Scientist: The target is a thioredoxin family protein from a Spirochaetaceae bacterium: MITRITISDEQAQHAIDEGEFGPEIISAAPCVAVVLTQSWCPQWIVMERWLRGLERDGKPAEFDLCVAEYVYDKSPISGAFRRFKEGVYRNGQIPYVRYYHDGRLISQSNYVGSRDFLAIFADATKGSPS

The starting design is a nanobody, numbered sequentially along its chain: QVQLVESGGGVVQAGGSLRLSCAASGSGSIIIGVAWYRQAPGNVRRLVAAIEQDDSDPNYEDSVRGRFTISRDNAENTVSLQMNSLKPEDTAIYYCNVVFEVTENDYTRFSWGQGTQVTVSS

The two are predicted to dock like this:
């Protein structure tokens, strides 16, 4: 099952303050993708459309996945969050995706297509029959 | 698929201007948005400016706001980047990017140009 949620400014501020998102984000499901992006980004527009397709058509899938999205360009904390993402996470591109399994970071990427996106979790779930 | 051809790059002195152009071609596709990215030496490719198909307002990276203007000609399927008050920091390969839907199978994709070099000398 694939579910999409929006990260709040408060949750993003927590990441700035503590160096990482809290467990309500990175442990929201066995597999979590945190997507950090800006609303005007063409690659995000393409990604958002195929995420919509995955959520709607839903693979009743081999694993549960939460996609937690923070679109930060119009937030009051956008400047601080951008500095955190680029300085602490060390990624200056958008979209930027962090992949978590059981609350642990397993991979990161910039734009990928839906097949490669799902494939990142497929290897992680092989060692944990659920 | 949409094919893209960039032009207009070159060498210019600081304070000068350049106009980049990108021509898009391809049948069976509807262009949704257009953008310019740039890649400075030793750095990653970064978004500079973008405009959507039905959008009234273009968007810009902070470092170019007020100096660069993106525009789109739907009749000729071209996108342009007018770059004024150029600085040495603007030196990069500039890439055109187009988001489109393939009408045959309703997929949304994007395509890159091959890039055009802009060099701003001090």
């Amino acid at each position: 099952m694939i579910t999409r949620i929006t990260i709040s400014d408060e949750q993003a501020q927590h990441a700035i303050d503590e160096g990482e998102f809290g467990p309500e984000i990175i442990s929201a499901a066995p597999c979590v993708a945190v997507v950090l992006t800006q609303s005007w980004c063409p690659q995000w527009i393409v990604m958002e459309r195929w995420l919509r397709g995955l959520e709607r058509d839903g693979k009743p899938a081999e694993f549960d996945l939460c996609v937690a999205e923070y679109v930060y360009d119009k937030s009051p904390i956008s400047g601080a969050f951008r500095r955190f993402k680029e300085g602490v996470y060390r990624n200056g591109q958008i979209p930027y995706v962090r992949y978590y399994h059981d609350g642990r970071l397993i991979s990161q990427s910039n734009y990928v297509g839906s097949r490669d996106f799902l494939a990142i979790f497929a290897d992680a779930t092989k060692g944990s029959p659920s | 698929q949409v094919q893209l051809v960039e032009s207009g790059g070159g060498v210019v002195q600081a304070g000068g201007s350049l106009r980049l152009s990108c021509a898009a071609s391809g049948s069976g596709s509807i262009i949704i948005g257009v953008a310019w990215y740039r890649q400075a030496p030793g750095n990653v490719r970064r978004l500079v400016a973008a405009i959507e198909q039905d959008d009234s307002d273009p968007n810009y990276e902070d470092s170019v706001r007020g100096r660069f203007t993106i525009s789109r000609d739907n009749a000729e399927n071209t996108v342009s980047l007018q770059m004024n008050s150029l600085k040495p920091e603007d030196t990069a390969i500039y890439y055109c990017n187009v988001v489109f839907e393939v009408t045959e199978n309703d997929y949304t994709r994007f395509s890159w140009g091959q890039g055009t070099q802009v060099t701003v000398s001090s």

How does it sit?

Colleague: Structures and binding effects here are model predictions, so experiments might show otherwise. The binder's Leu47, Ala50 and Asn59 rest against target Trp40, in a loop. Its Ala35, Tyr37 and Val99 meet target Pro42, in the adjoining helix, while Val99, Thr108 and Phe110 of CDR3 cover target Val46. Salt bridges link binder Arg46, Glu61 and Glu101 to target Glu86, Arg82 and Arg49, respectively.

Scientist: Might a variant with p.Gly33Asp, p.Thr108Ala and p.Phe110Asn bind more poorly?

Colleague: Yes, far poorer binding is expected, and no reliable pose emerges. Thr108 and Phe110 originally cover target Gln43, Val46, Arg49 and Tyr111, so lost nonpolar packing is plausible, though the new CDR1 charge may contribute.

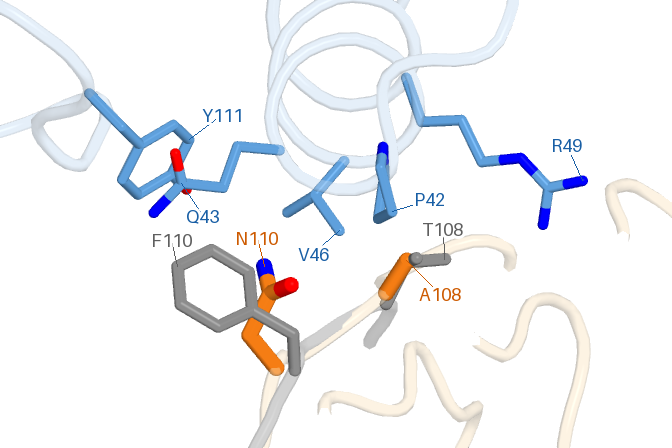
Mutations p.Phe110Asn and p.Thr108Ala overlaid on the earlier pose near target Val46 and Tyr111, with old side chains gray, new ones orange and target residues blue. The close-ups each come from a single predicted structure, whose polar contacts are dashed; some don't hold up in repeat predictions, and the text doesn't count them.

Scientist: Briefly, what is the expected effect of p.Ile32Val, p.Ala50Asn and p.Asn59Leu?

Colleague: They should greatly diminish binding. The variant cannot be placed confidently. Both CDR2 mutations replace residues lying against target Trp40, and their new shapes may fit its ring badly.

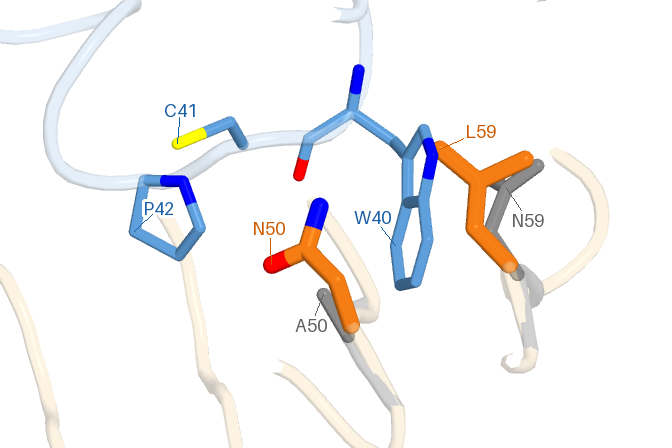
Mutations p.Ala50Asn and p.Asn59Leu overlaid on the earlier pose near target Trp40.

Scientist: Would p.Ala50Glu, p.Val99Ala and p.Phe110Trp make binding weaker or stronger?

Colleague: Much weaker, most likely, with no dependable pose. A charge beside target Trp40, less cover for target Pro42 and a bulkier ring by target Tyr111 could each be responsible.

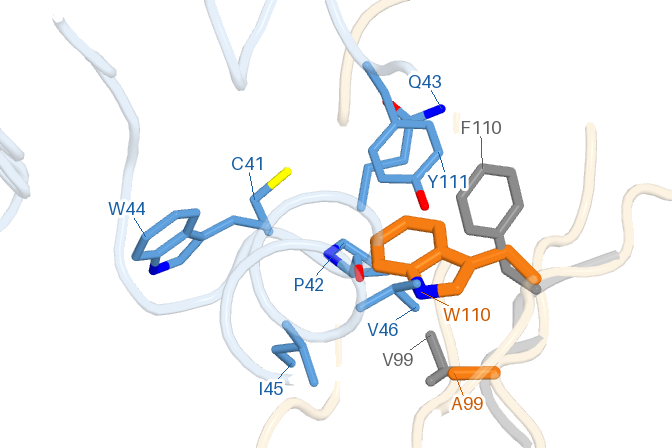
Mutations p.Phe110Trp and p.Val99Ala overlaid on the earlier pose near target Pro42 and Tyr111.

Scientist: Is p.Glu104Ser with p.Thr108Ala a gain, a loss or neutral?

Colleague: A predicted gain, making this the working design. Ala108 keeps target Arg49 but gives up target Val46, and position 104 has no stable contact either way. Binder Asp106 gains a salt bridge to target Arg56, so the benefit may come from CDR3 settling differently.

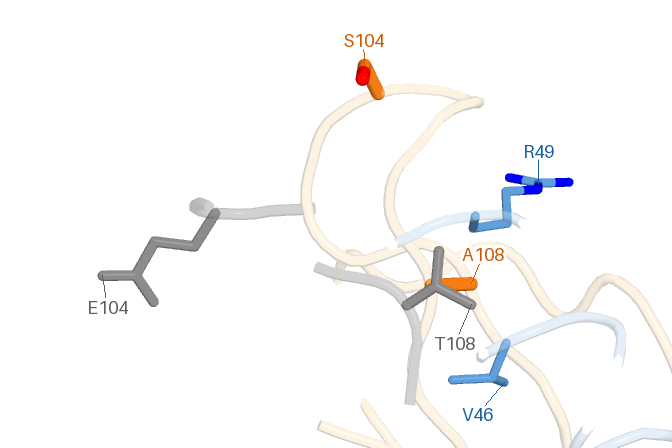
Mutations p.Thr108Ala and p.Glu104Ser with target Val46 and Arg49.

Scientist: Might adding p.Asp106Ser, p.Tyr107Phe and p.Phe110Tyr weaken binding?

Colleague: Yes, much weaker binding is expected. Tyr110 keeps the ring's packing and adds a hydrogen bond to target Gln43, while Phe107 only grazes the target. The salt bridges to target Arg56 and Arg82 disappear, perhaps outweighing the new bond.

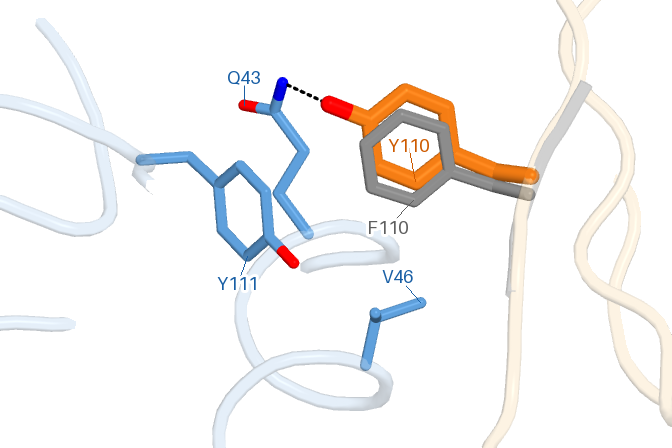
Mutation p.Phe110Tyr with target Gln43, Val46 and Tyr111.

Scientist: What should p.Glu52Leu, p.Glu101Trp and p.Asn105Trp do?

Colleague: Little change in binding is expected, so the working design stays. Leu52 meets target Trp40 and Ile45 as glutamate does. At target Arg49, packing by Trp101 replaces a salt bridge, and the backbone hydrogen bond from binder position 105 goes. These exchanges may cancel.

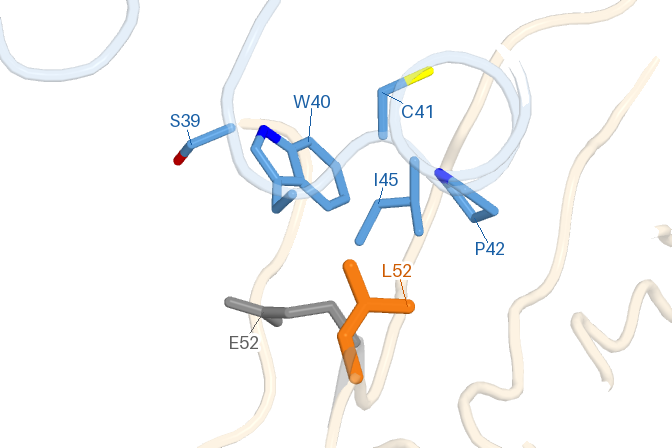
Mutation p.Glu52Leu with target Trp40 and Ile45.

Scientist: Weaker or stronger with p.Glu52Leu, p.Ala108Glu and p.Arg109Ser?

Colleague: Weaker, the predictions say. Leu52 adds contact with target Pro42, but Glu108 leaves target Arg49, and the salt bridges to target Arg56 and Arg82 break. The extra packing apparently cannot compensate.

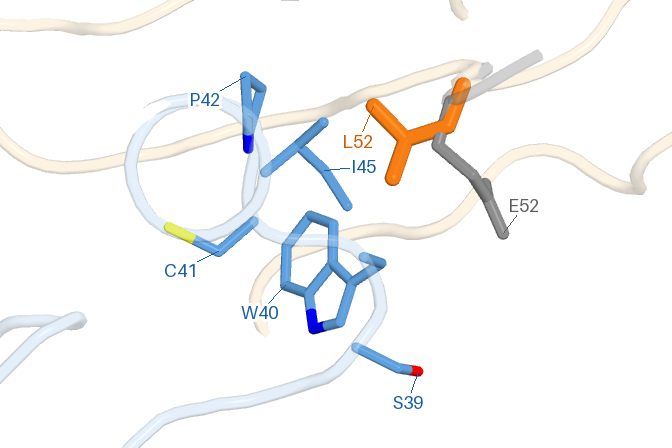
Mutation p.Glu52Leu with target Trp40, Pro42 and Ile45.

Scientist: How would you label p.Asp106Arg, p.Ala108Thr and p.Phe110Leu: gain, loss or neutral?

Colleague: A computed gain, and all are carried forward. Arg106 forfeits the bridge to target Arg56, but the restored Thr108 packs against target Val46 and Arg49 and hydrogen-bonds to the latter, as suits its methyl and hydroxyl groups. Leu110 trades target Tyr111 for Pro42. No single mutation can take the credit.

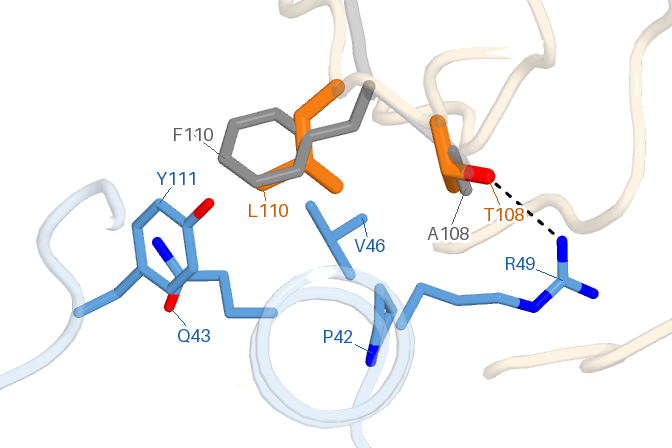
Mutations p.Phe110Leu and p.Ala108Thr with target Pro42, Val46 and Arg49.

Scientist: Might the p.Glu52Leu, p.Val99Ile and p.Leu110Ile variant bind more poorly?

Colleague: No; predicted binding is similar, and the working design stands. Leu52 gains target Pro42 and Ile45, Ile99 also reaches target Ile45, and Ile110 loses target Pro42. This nonpolar patch seems to tolerate these aliphatic side chains.

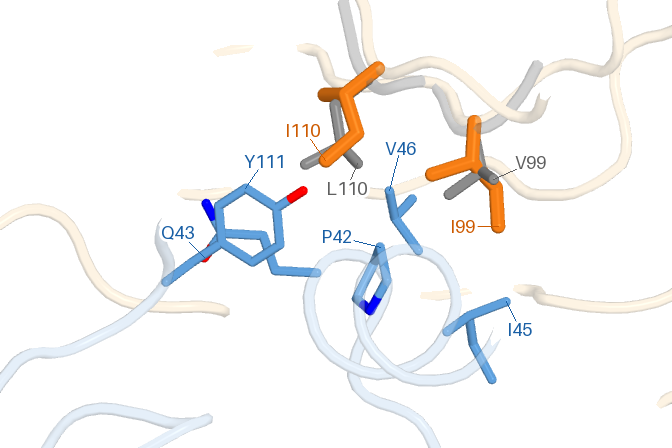
Mutations p.Leu110Ile and p.Val99Ile with target Pro42, Ile45 and Val46.

Scientist: In short, what is expected from p.Asp54Trp with p.Leu110Phe?

Colleague: They are expected to diminish binding. Position 54 in CDR2 makes no lasting contact with either side chain. Phe110 regains target Tyr111 but releases target Pro42, possibly leaving that proline less well covered.

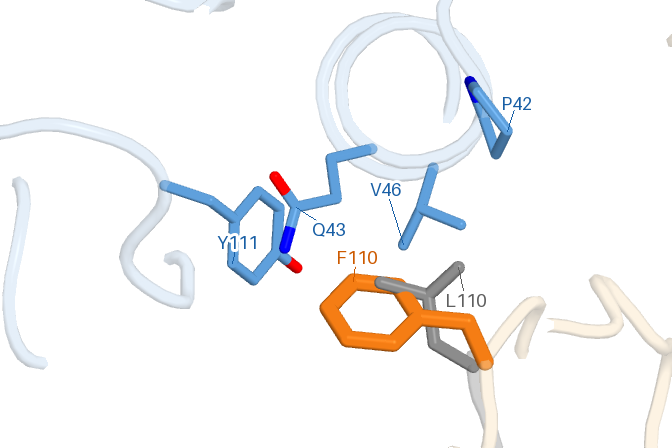
Mutation p.Leu110Phe with target Pro42 and Tyr111.

Scientist: Would p.Glu52Ala, p.Asn59Asp and p.Val99Tyr weaken or strengthen binding?

Colleague: A severe weakening is predicted, without a trustworthy pose. Tyrosine may be too large for valine's place against target Pro42 and Val46, and the other mutations both alter neighbors of target Trp40.

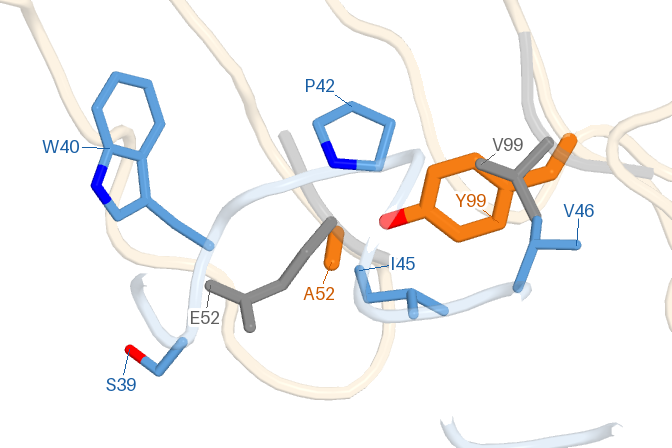
Mutations p.Val99Tyr and p.Glu52Ala overlaid on the earlier pose near target Trp40 and Pro42.

Scientist: Gain, loss or neutral for p.Val99Glu with p.Arg109Lys?

Colleague: A large predicted loss, with the placement uncertain. Arg109 only brushes target Val46, and lysine preserves its charge. The likelier cause is a carboxylate where Val99 meets nonpolar target Pro42 and Val46.

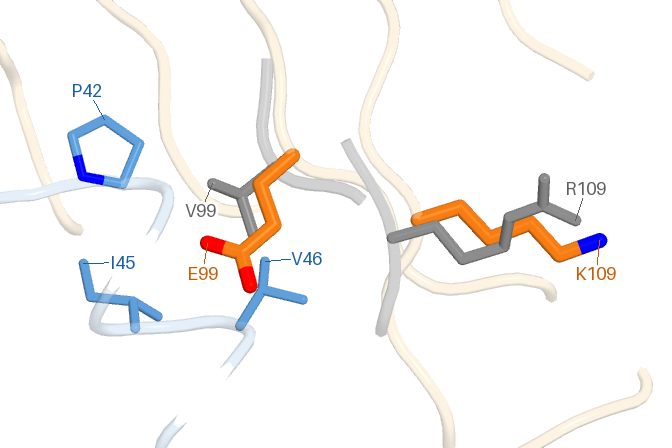
Mutations p.Val99Glu and p.Arg109Lys overlaid on the earlier pose near target Pro42 and Val46.

Scientist: Might p.Ile32Val, p.Thr108Trp and p.Leu110Asn give poorer binding?

Colleague: Yes, far poorer binding is expected, and no convincing pose appears. Tryptophan lacks threonine's hydroxyl and may crowd target Arg49, while polar asparagine probably suits target Pro42 and Val46 less than leucine does.

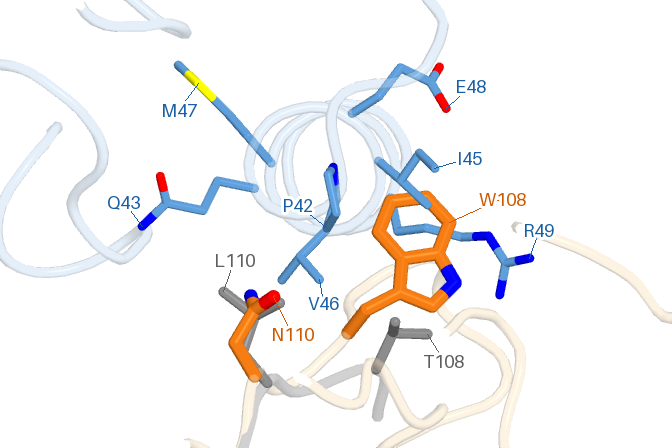
Mutations p.Thr108Trp and p.Leu110Asn overlaid on the earlier pose near target Val46 and Arg49.

Scientist: What effect should p.Glu52Gln, p.Arg109Leu and p.Leu110Phe have?

Colleague: Predicted binding drops sharply. Position 52 moves from target Trp40 to Ile45, Phe110 swaps target Pro42 for Tyr111, and position 109 still skims target Val46. These modest changes do not explain so large a drop.

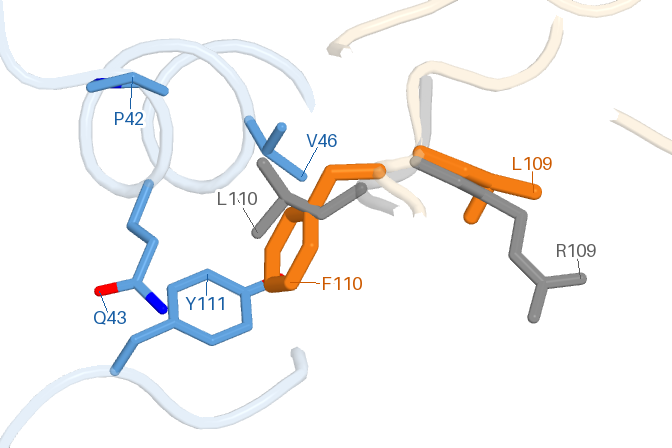
Mutations p.Leu110Phe and p.Arg109Leu with target Pro42, Val46 and Tyr111.

Scientist: Is binding weaker or stronger with p.Glu52Asp, p.Val99Leu and p.Thr108Ala?

Colleague: Much weaker, by prediction, with no secure pose. Alanine cannot make threonine's side-chain hydrogen bond to target Arg49, and aspartate has less reach toward target Trp40. Leucine branches differently from valine, so shape may also matter at binder position 99.

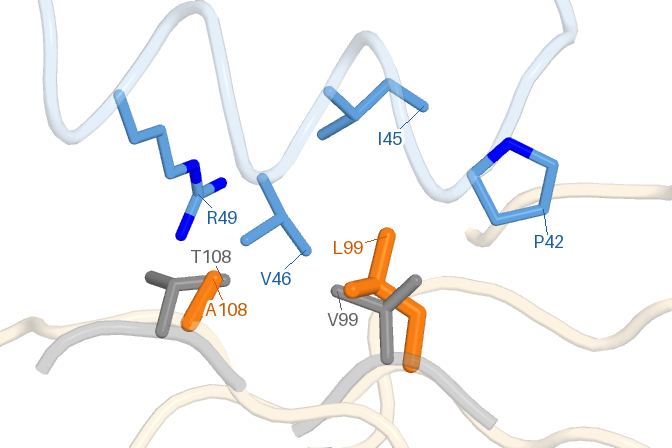
Mutations p.Val99Leu and p.Thr108Ala with target Pro42, Val46 and Arg49.

Scientist: Which label fits p.Ile32Thr, p.Glu52Pro and p.Val99Ala: gain, loss or neutral?

Colleague: A heavy computed loss. Pro52 retains target Trp40, but Ala99 hardly reaches target Val46, and both it and binder Tyr37 lose target Pro42. New contacts with target Ile45 and Arg49 seem unable to replace that central packing.

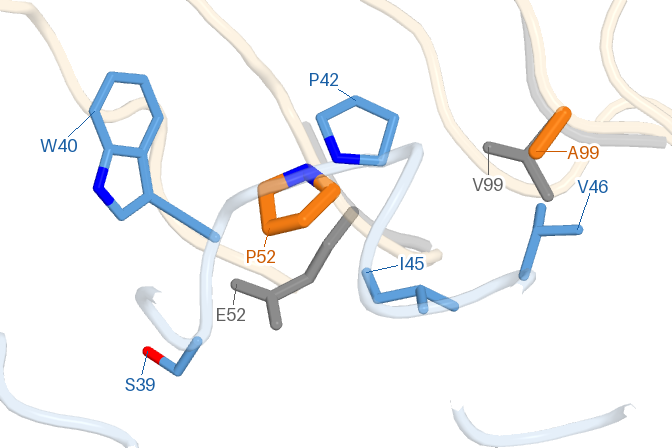
Mutations p.Glu52Pro and p.Val99Ala with target Trp40, Pro42 and Val46.

Scientist: Might the p.Glu52Ala, p.Thr108Ile and p.Arg109Leu variant bind less well?

Colleague: Yes, it is expected to bind far less well. The binder shifts: Ile108 loses threonine's hold on target Val46 and Arg49, while Leu109 settles against target Pro42, Gln43 and Tyr111. Framework contacts with target Pro42, Gly92 and Gln93 are lost, suggesting that the new CDR3 arrangement unseats the framework.

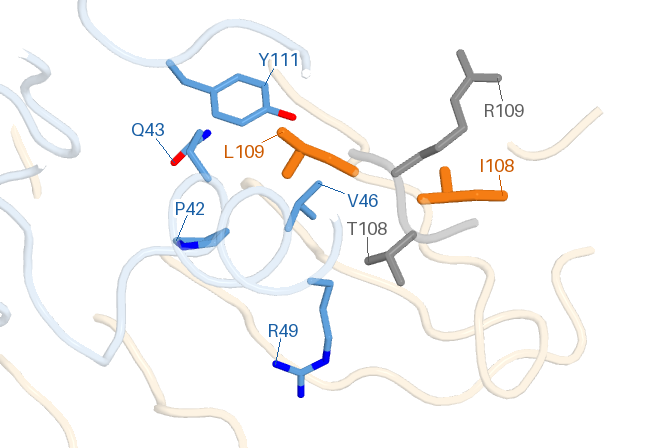
Mutations p.Arg109Leu and p.Thr108Ile with target Pro42, Arg49 and Tyr111.

Scientist: What is the expected effect of p.Asp54Trp, p.Asn97Leu and p.Leu110Phe?

Colleague: They are expected to enhance binding, and all are kept. Leu97 packs against target Pro42, which asparagine scarcely reaches. Phe110 again trades that proline for target Tyr111, Trp54 has no stable contact, and binder Gln53 gains target Ile45 and a hydrogen bond to target Arg49. Without p.Asn97Leu, the same pair lowers predicted binding, so that mutation makes the difference here, probably by giving the proline a nonpolar partner.

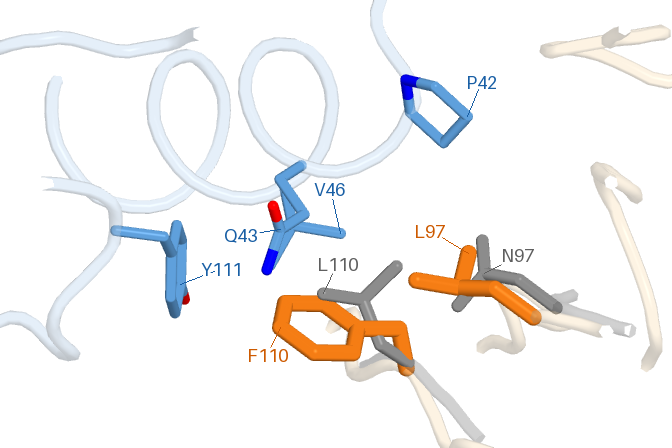
Mutations p.Leu110Phe and p.Asn97Leu with target Pro42, Val46 and Tyr111.

Scientist: Which design is best overall?

Colleague: This one, predicted to bind far better than the start. Its net mutations are p.Asp54Trp, p.Asn97Leu, p.Glu104Ser and p.Asp106Arg, giving: QVQLVESGGGVVQAGGSLRLSCAASGSGSIIIGVAWYRQAPGNVRRLVAAIEQWDSDPNYEDSVRGRFTISRDNAENTVSLQMNSLKPEDTAIYYCLVVFEVTSNRYTRFSWGQGTQVTVSS

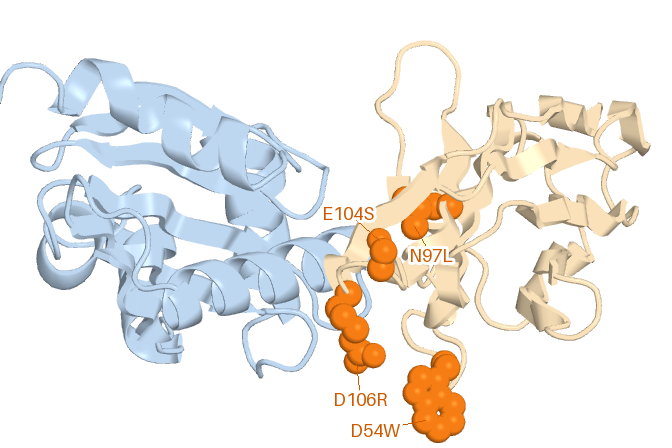
The final complex, with the target pale blue, the binder pale orange and side chains that differ from the start as orange spheres.

Scientist: What does this target want from a binder?

Colleague: The predictions favor closely fitted, largely nonpolar cover over target Trp40, Pro42 and Val46. In the binder, that means leucine at 97, valine or isoleucine at 99, and phenylalanine, leucine or isoleucine at 110, depending on the neighbors. Binder Leu47, a small Ala50, Glu52 and Asn59 surround the target's tryptophan. Polar contacts complete the site: binder Gln53 and Thr108 hydrogen-bond to target Arg49, and binder Arg46 pairs with target Glu86.

The predictions disfavor larger polar residues at binder position 50; alanine, leucine, tyrosine or glutamate at 99; anything larger than threonine at 108; and asparagine, tyrosine or tryptophan at 110. Each appears alongside other mutations, so these cautions are inferences, but together they suggest that a side chain here needs a fitting shape as well as suitable polarity.